Interviewer: The target is the predicted cell-wall-anchored protein SasA (LPXTG motif) from Campylobacterales, possibly a single domain of it.

Target sequence: MFENCQNFDQPLDEWDVSSVESMYGMFQHCEYFDQPLDDWDVSSVKDMFCMFDGCKRFNQPLNDWDTSSVENMGCMFRDCSSFNQPLDNWDTSNVAKMGQMFSGCSRFNQNIDRWRISKVREAHSMFSGCDSLARRSRWYPD

Starting nanobody, numbered sequentially: DVQLQASGGGSVQAGGSLRLSCVASQNIADFFRLGWYRQVPGSQRERVALILRRKIIYAGSVEGRFTISRDNAKNSIYLQMNNLKPEDSAVYYCRAKGKSAYWGQGTQVTVSS

Backbone model:
């Protein structure tokens, strides 16, 4: 867990995370965290719950991640008030939970209509506080 | 240390085709991320195409016109570029990422109208 967020002595994008299965809360409450992560091999990750919860400055590209093993994205970007990166390439076909995923993402305005949501069982408050979002995804209930 | 050698660039008229090649000094099966990037002067490098473990990704501007492929036996990555447009003119770079990232030297593609 990197909840302290201030003890990174090398670029994180060079880390080998290819065997990691859980990134649960990895950067939770790291208010100033904004390092590149787009080179990470996340293909083994199943759990991204609250991974960036409270990362108010985070706005790094993630669209090239292989998310195909992920089952939980709940609160993943909660209160990421600076976050506005494309995520339309993500494979969400195994995701069961998306509750509050973008809650408080006041700058988020990306089209995720292509996401597959057939396994999603929780999506409550997914876009609460997304003040810049022009319209909610077509698959999201009114 | 991994060496990547890119080739196949050149000049072509709009609507034409080119095939870029990138040969690696070691087995490319060891990399989880293989790709082509391009850069015009004064701009940042942009991702054109990637081969990941379980999918291939293209930039929207090239989808349907470009095809990335690999040949593990030849330790090579290719970019087939069809229906080229002047806006595709750039220096093209191959990249391989495993534990570390390695870049090839650029190869110039110039598309005239």
């Amino acid at each position: 867990m990197f909840e302290n967020c201030q003890n990174f002595d090398q670029p994180l994008d060079e880390w080998d995370v290819s065997s990691v299965e859980s990134m649960y809360g990895m950067f939770q409450h790291c208010e100033y965290f904004d390092q590149p992560l787009d080179d990470w091999d996340v293909s083994s990750v199943k759990d991204m719950f609250c991974m960036f919860d409270g990362c108010k400055r985070f706005n790094q590209p993630l669209n090239d991640w292989d998310t195909s093993s992920v089952e939980n994205m709940g609160c993943m970007f909660r209160d990421c008030s600076s976050f506005n990166q494309p995520l339309d390439n993500w494979d969400t076909s195994n995701v069961a939970k998306m509750g509050q995923m973008f809650s408080g993402c006041s700058r988020f305005n990306q089209n995720i209509d292509r996401w597959r949501i057939s396994k999603v069982r929780e999506a409550h408050s997914m876009f609460s506080g997304c003040d810049s979002l022009a319209r909610r995804s077509r698959w999201y209930p009114d | 240390d991994v060496q990547l050698q890119a080739s196949g660039g050149g000049s072509v008229q709009a609507g034409g085709s080119l095939r870029l090649s990138c040969v690696a000094s070691q087995n490319i099966a060891d990399f989880f991320r293989l790709g082509w990037y391009r850069q015009v002067p004064g701009s940042q490098r942009e991702r054109v195409a990637l081969i990941l473990r379980r999918k291939i990704i293209y930039a929207g501007s090239v989808e349907g016109r470009f095809t990335i492929s690999r040949d593990n036996a030849k330790n090579s990555i290719y970019l087939q570029m069809n229906n080229l447009k002047p806006e595709d003119s750039a220096v093209y770079y191959c990249r391989a990422k495993g534990k570390s990232a390695y870049w090839g030297q650029g190869t110039q593609v110039t598309v005239s109208s």

Designer: The structures and binding effects, however plausible, are all computed rather than measured.

Interviewer: What does Leu52→His do in the nanobody's CDR2?

Designer: It is predicted to destabilize the complex. Leu52 only grazes the target's Asp64, yet with histidine the nanobody has no reliable pose. That faint contact explains little, though a rigid, polar ring may fit poorly here.

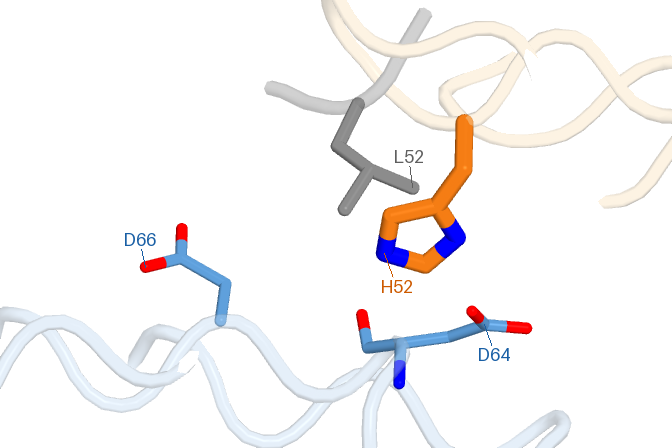
Leu52→His near Asp64 and Asp66, with the old side chain gray, the new one orange and target residues blue. These views use one predicted model apiece and draw its polar contacts as dashes; some don't hold up in repeat predictions, and the text doesn't count them.

Interviewer: What about Arg53→Tyr in CDR2 with Arg95→Phe in CDR3?

Designer: The pair is predicted to be deleterious. Arg53 forms a salt bridge with the target's Asp41, and Arg95 with its Asp39. Uncharged aromatics cannot replace those bridges, which may be why the pose becomes uncertain.

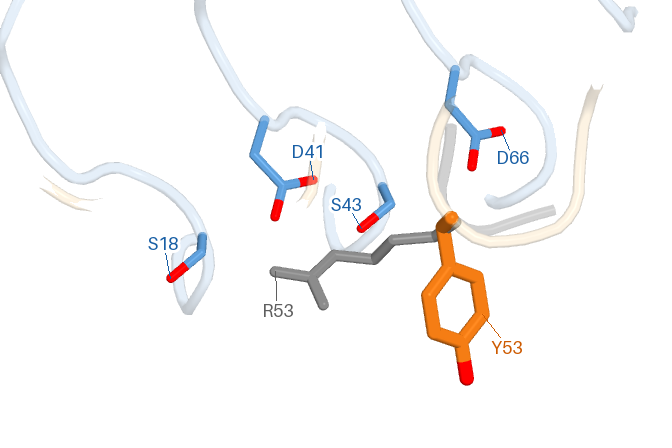
Arg53→Tyr, overlaid on the earlier pose, near the target's Asp41, Ser43 and Asp66.

Interviewer: And Arg54→Gly, also in CDR2?

Designer: That is predicted to destabilize the complex. Arg54 pairs with the target's Asp66 and hydrogen-bonds to Ser68, Ser69 and the Ser43 backbone. Glycine has no side chain to span those loops, and no convincing pose remains.

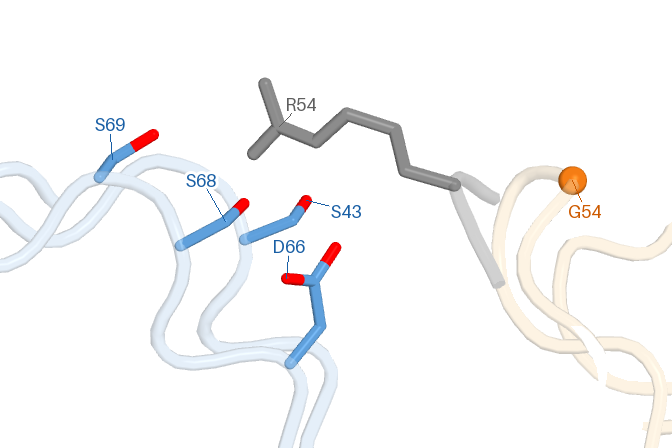
Arg54→Gly, overlaid on the earlier pose, with the target's Ser43, Asp66, Ser68 and Ser69.

Interviewer: How does Leu52→Gly fare?

Designer: It is predicted to be beneficial, and joins the working design. Gly52 makes no lasting contact, but the nanobody's Arg33 gains a hydrogen bond to the target's Asp64 backbone. Taken with the histidine result, this suggests that less bulk lets neighboring residues settle closer.

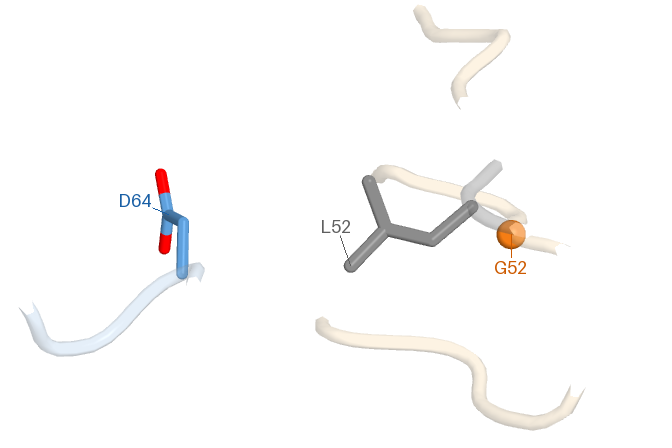
Leu52→Gly near the target's Asp64.

Interviewer: Suppose Phe32→Lys and Arg33→Ile in CDR1 come with Lys97→Asn in CDR3.

Designer: They are predicted to destabilize the complex greatly. Phe32 rests against the target's Trp40 and Asp41, and Lys97 against Asp39. Arg33 pairs with Asp39 and hydrogen-bonds to the Asp38 and Asp64 backbones, which isoleucine's side chain cannot do. The variant has no dependable pose, though no single mutation can be blamed.

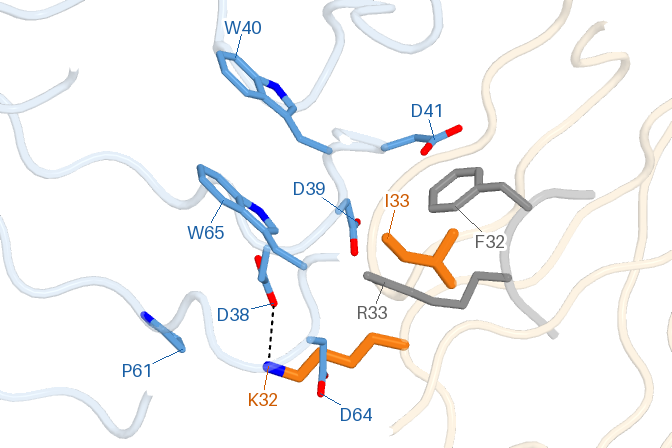
Arg33→Ile and Phe32→Lys near the target's Asp38, Asp39, Trp40, Asp41 and Asp64.

Interviewer: What follows from Phe32→Tyr plus Ile57→Val in CDR2?

Designer: Both look conservative, yet together they are predicted to be strongly deleterious, leaving the pose unresolved. Tyrosine adds a hydroxyl to the ring beside the target's Trp40, while valine shortens a side chain lying against Asp64 and Asn89. Either might spoil a close fit.

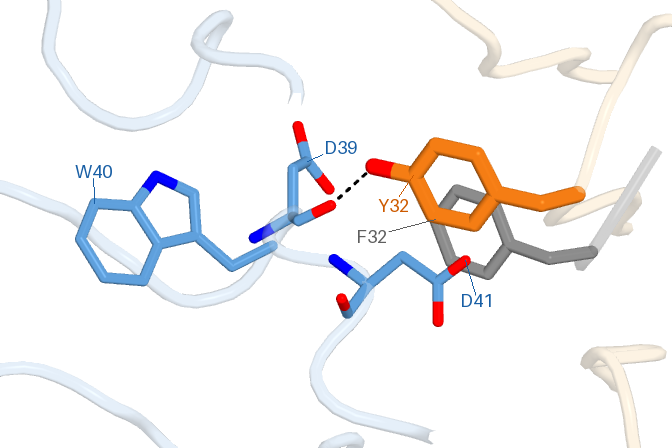
Phe32→Tyr beside the target's Asp39, Trp40 and Asp41.

Interviewer: The next round combines Phe32→Leu, Arg33→Lys and Arg53→Leu.

Designer: This set is predicted to destabilize the complex severely, with no trustworthy placement. Leu32 offers the target's Trp40 no ring, and Lys33 keeps the charge but lacks arginine's broad hydrogen-bonding group. Leu53 can neither pair with Asp41 nor hydrogen-bond to Ser43, as Arg53 does in the working design.

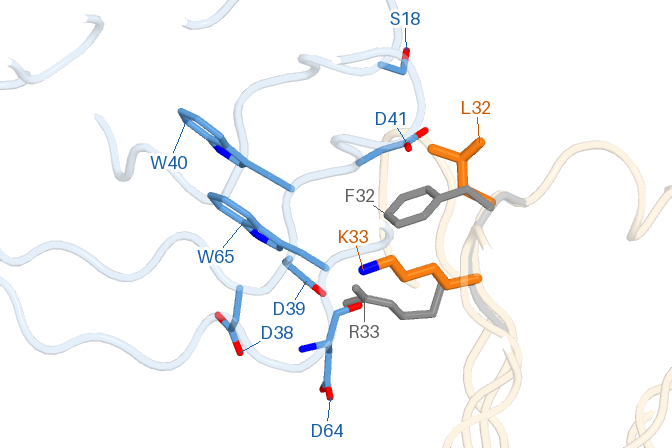
Arg33→Lys and Phe32→Leu, overlaid on the earlier pose, near the target's Asp38, Asp39, Trp40 and Asp64.

Interviewer: How about Arg33→Ile, Arg54→Asn and Lys97→Tyr?

Designer: The trio is predicted to be highly deleterious. Arg33 and Lys97 both meet the target's Asp39, and Arg54 currently hydrogen-bonds to Ser68. All the replacements are uncharged, so weaker attraction to this acidic surface could explain why the nanobody finds no clear position.

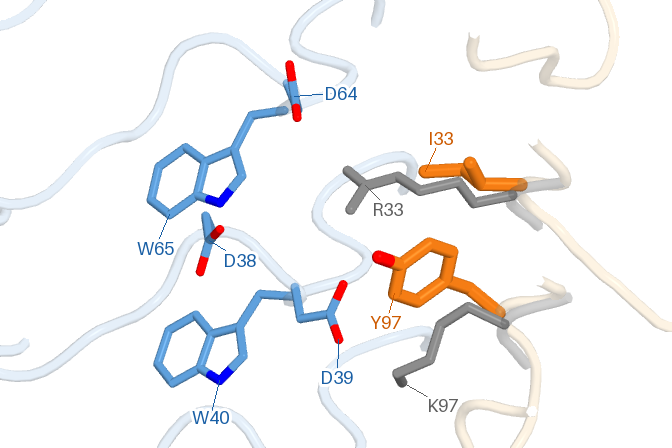
Arg33→Ile and Lys97→Tyr, overlaid on the earlier pose, near the target's Asp38, Asp39 and Asp64.

Interviewer: And Leu50→Arg in CDR2, with Ile57→Tyr and Arg95→His?

Designer: These are predicted to destabilize the complex sharply, and the pose is again doubtful. Leu50 and Ile57 both lie against the target's Asp64, where larger residues may crowd each other. Histidine, shorter than arginine and mostly neutral, is also a poor substitute in the Asp39 salt bridge.

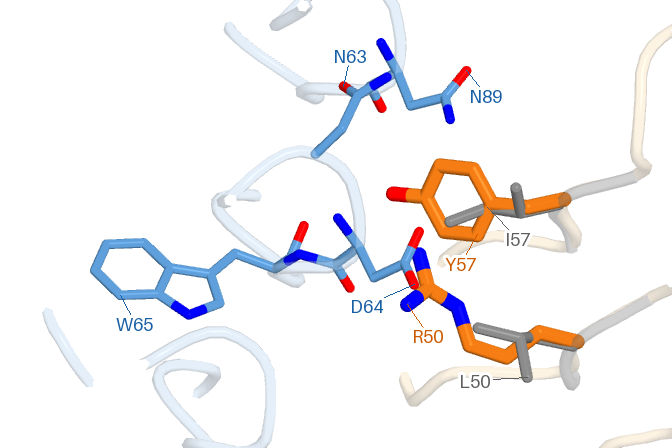
Leu50→Arg and Ile57→Tyr, overlaid on the earlier pose, near the target's Asp64 and Asn89.

Interviewer: What happens with Phe32→Lys, Arg53→Glu and, in CDR2, Lys55→Met?

Designer: The combination is predicted to be very deleterious, with no credible pose. It removes the ring beside the target's Trp40 and the Lys55 hydrogen bond to the Asn89 backbone. Glu53 would also face Asp41 with a like charge. Repulsion is plausible, but the effects cannot be separated.

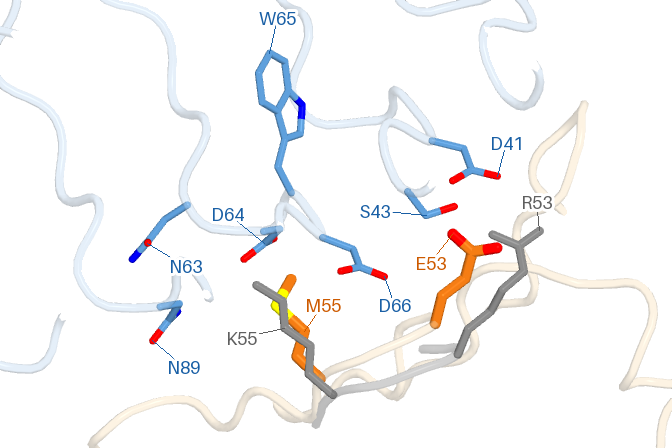
Lys55→Met and Arg53→Glu, overlaid on the earlier pose, near the target's Asp41, Ser43, Asp66 and Asn89.

Interviewer: Take Phe32→Ser with Lys99→Asn in CDR3.

Designer: They are predicted to destabilize the complex substantially, leaving its arrangement uncertain. Serine is probably too small to cover the target's Trp40 as Phe32 does. Lys99 lies against the target's Asp16, so asparagine also takes a positive charge away from an acidic neighbor.

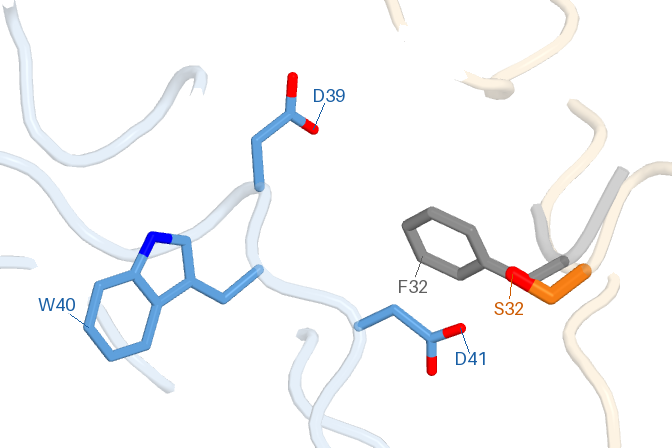
Phe32→Ser, overlaid on the earlier pose, beside the target's Asp39, Trp40 and Asp41.

Interviewer: What if Lys99→Asn accompanies Arg33→Lys instead?

Designer: That too is predicted to be strongly deleterious, without a settled pose. Lysine could still pair with the target's Asp39, but would struggle to reach the Asp38 and Asp64 backbones as well. Arginine's shape may therefore matter, although the change near Asp16 could equally be responsible.

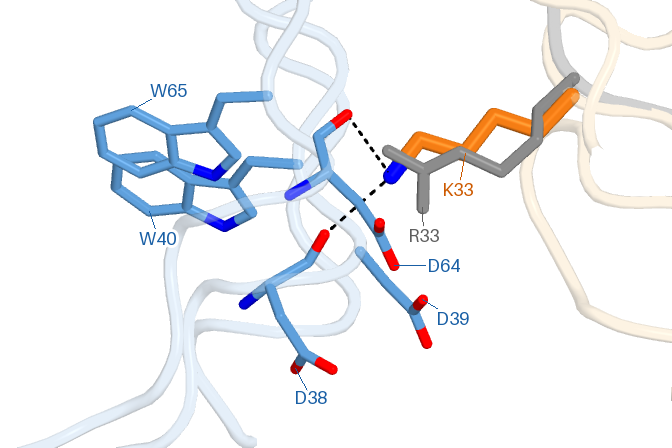
Arg33→Lys near the target's Asp38, Asp39 and Asp64.

Interviewer: How do Leu50→Ile and Arg53→Lys compare with the working design?

Designer: They are predicted to stabilize the complex, and both are kept. Ile50 still sits against the target's Asp64, and Lys53 retains the Asp41 salt bridge and Ser43 hydrogen bond. These unchanged contacts don't explain the gain. Unlike tyrosine, leucine or glutamate, however, lysine preserves the positive charge at 53.

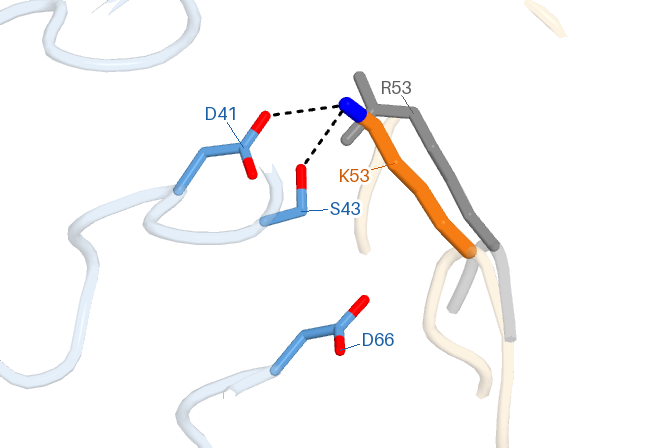
Arg53→Lys with the target's Asp41, Ser43 and Asp66.

Interviewer: Then what about Arg54→Lys, Ile57→Leu and Lys97→Leu?

Designer: Together they are predicted to destabilize the complex greatly, and the nanobody adopts a different pose. Arg54's links to the target's Asp66, Ser68 and Ser69 give way to a Lys54 hydrogen bond with Ser43. Residue 57 loses Asn89 and only brushes Asp64, while residue 97 moves from Asp39 to Glu14. Any of the mutations could drive the shift.

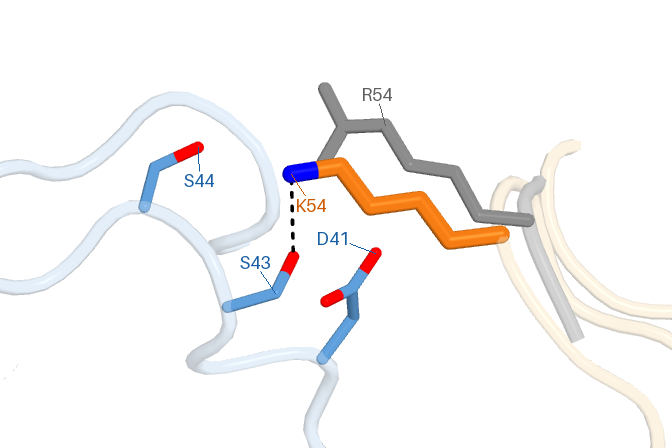
Arg54→Lys near the target's Asp41, Ser43 and Ser44, with the earlier nanobody overlaid on the new pose.

Interviewer: And Ala29→Ser in CDR1, with Lys55→Met and Ile57→Leu?

Designer: This group is predicted to be beneficial, and all of it enters the working design. Residue 29 makes no persistent contact before or after. Met55 trades lysine's hydrogen bond to the target's Asn89 backbone for packing against Trp65 and Asp66, which may suit its flexible, nonpolar chain. Leu57 keeps isoleucine's contacts with Asp64 and Asn89. Met55 and Leu57 each appeared in an unfavorable set earlier, so a group's outcome need not apply to every member.

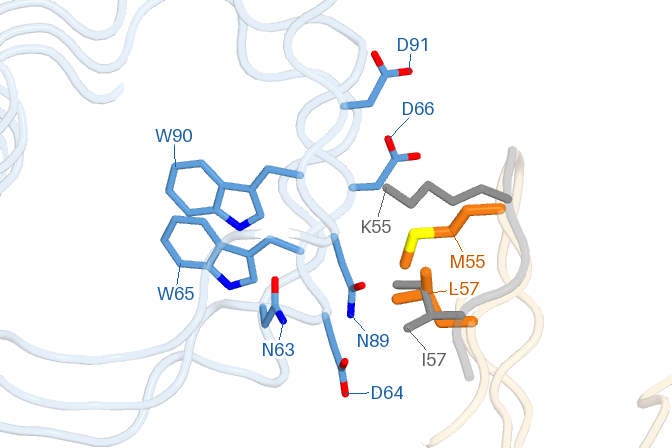
Ile57→Leu and Lys55→Met near the target's Asp64, Trp65, Asp66 and Asn89.

Interviewer: What does Lys99→Tyr do?

Designer: It is predicted to be highly deleterious. Lys99 now only skims the target's Glu14. Tyrosine settles against Asp16, but the nanobody's Leu57 loses its contact with Asp64. The ring may nudge the nanobody out of place, or the lost charge may matter, as it might with asparagine.

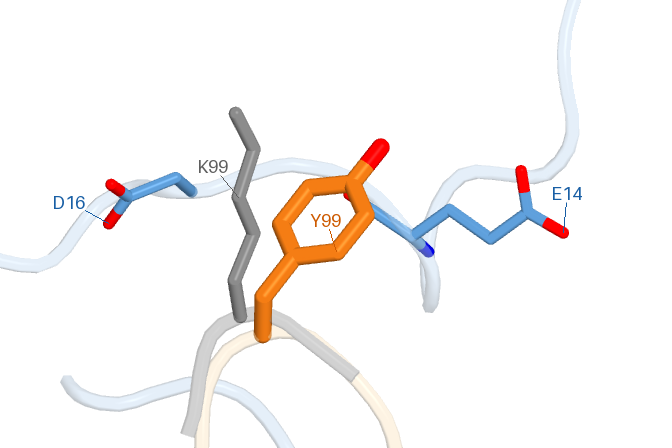
Lys99→Tyr near the target's Glu14 and Asp16.

Interviewer: Which design comes out best overall?

Designer: The one carrying Ala29→Ser, Leu50→Ile, Leu52→Gly, Arg53→Lys, Lys55→Met and Ile57→Leu. It is predicted to form a far more stable complex than the starting nanobody, with a confidently modelled interface.

Its sequence is: DVQLQASGGGSVQAGGSLRLSCVASQNISDFFRLGWYRQVPGSQRERVAIIGKRMILYAGSVEGRFTISRDNAKNSIYLQMNNLKPEDSAVYYCRAKGKSAYWGQGTQVTVSS

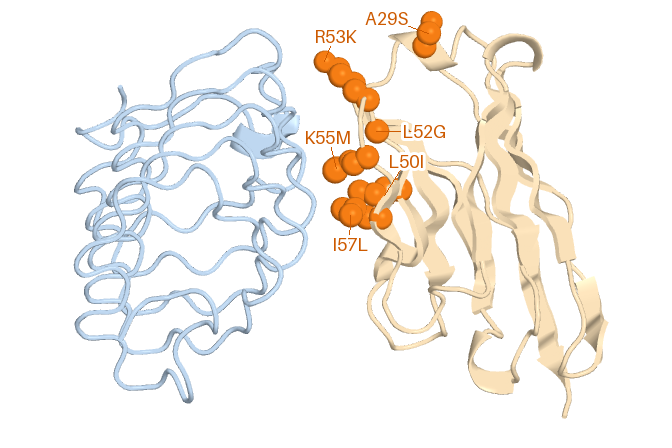
The final complex, with the target pale blue, the nanobody pale orange and mutated side chains as orange spheres.

Interviewer: So what does this target want from a binder?

Designer: The predictions favor positive side chains facing its aspartate-rich loops. The nanobody's Arg33 and Arg95 pair with Asp39, Lys53 with Asp41, and Arg54 with Asp66. Framework Arg47, never varied, pairs with Asp64. Lysine serves at 53, whereas arginine looks preferable at 33 and 54, where it also hydrogen-bonds across neighboring loops.

Around those charges, they favor close packing: Phe32 on the target's Trp40, medium-sized aliphatic residues at 50 and 57 against Asp64, and Met55 against Trp65. Glycine suits position 52, and lysines are best retained at 97 and 99.

They disfavor bulk at 52, neutral or acidic replacements for the salt-bridging residues, and tyrosine at 99. Replacing Phe32 also looks risky, although that evidence, like much of the rest, comes from combined mutations.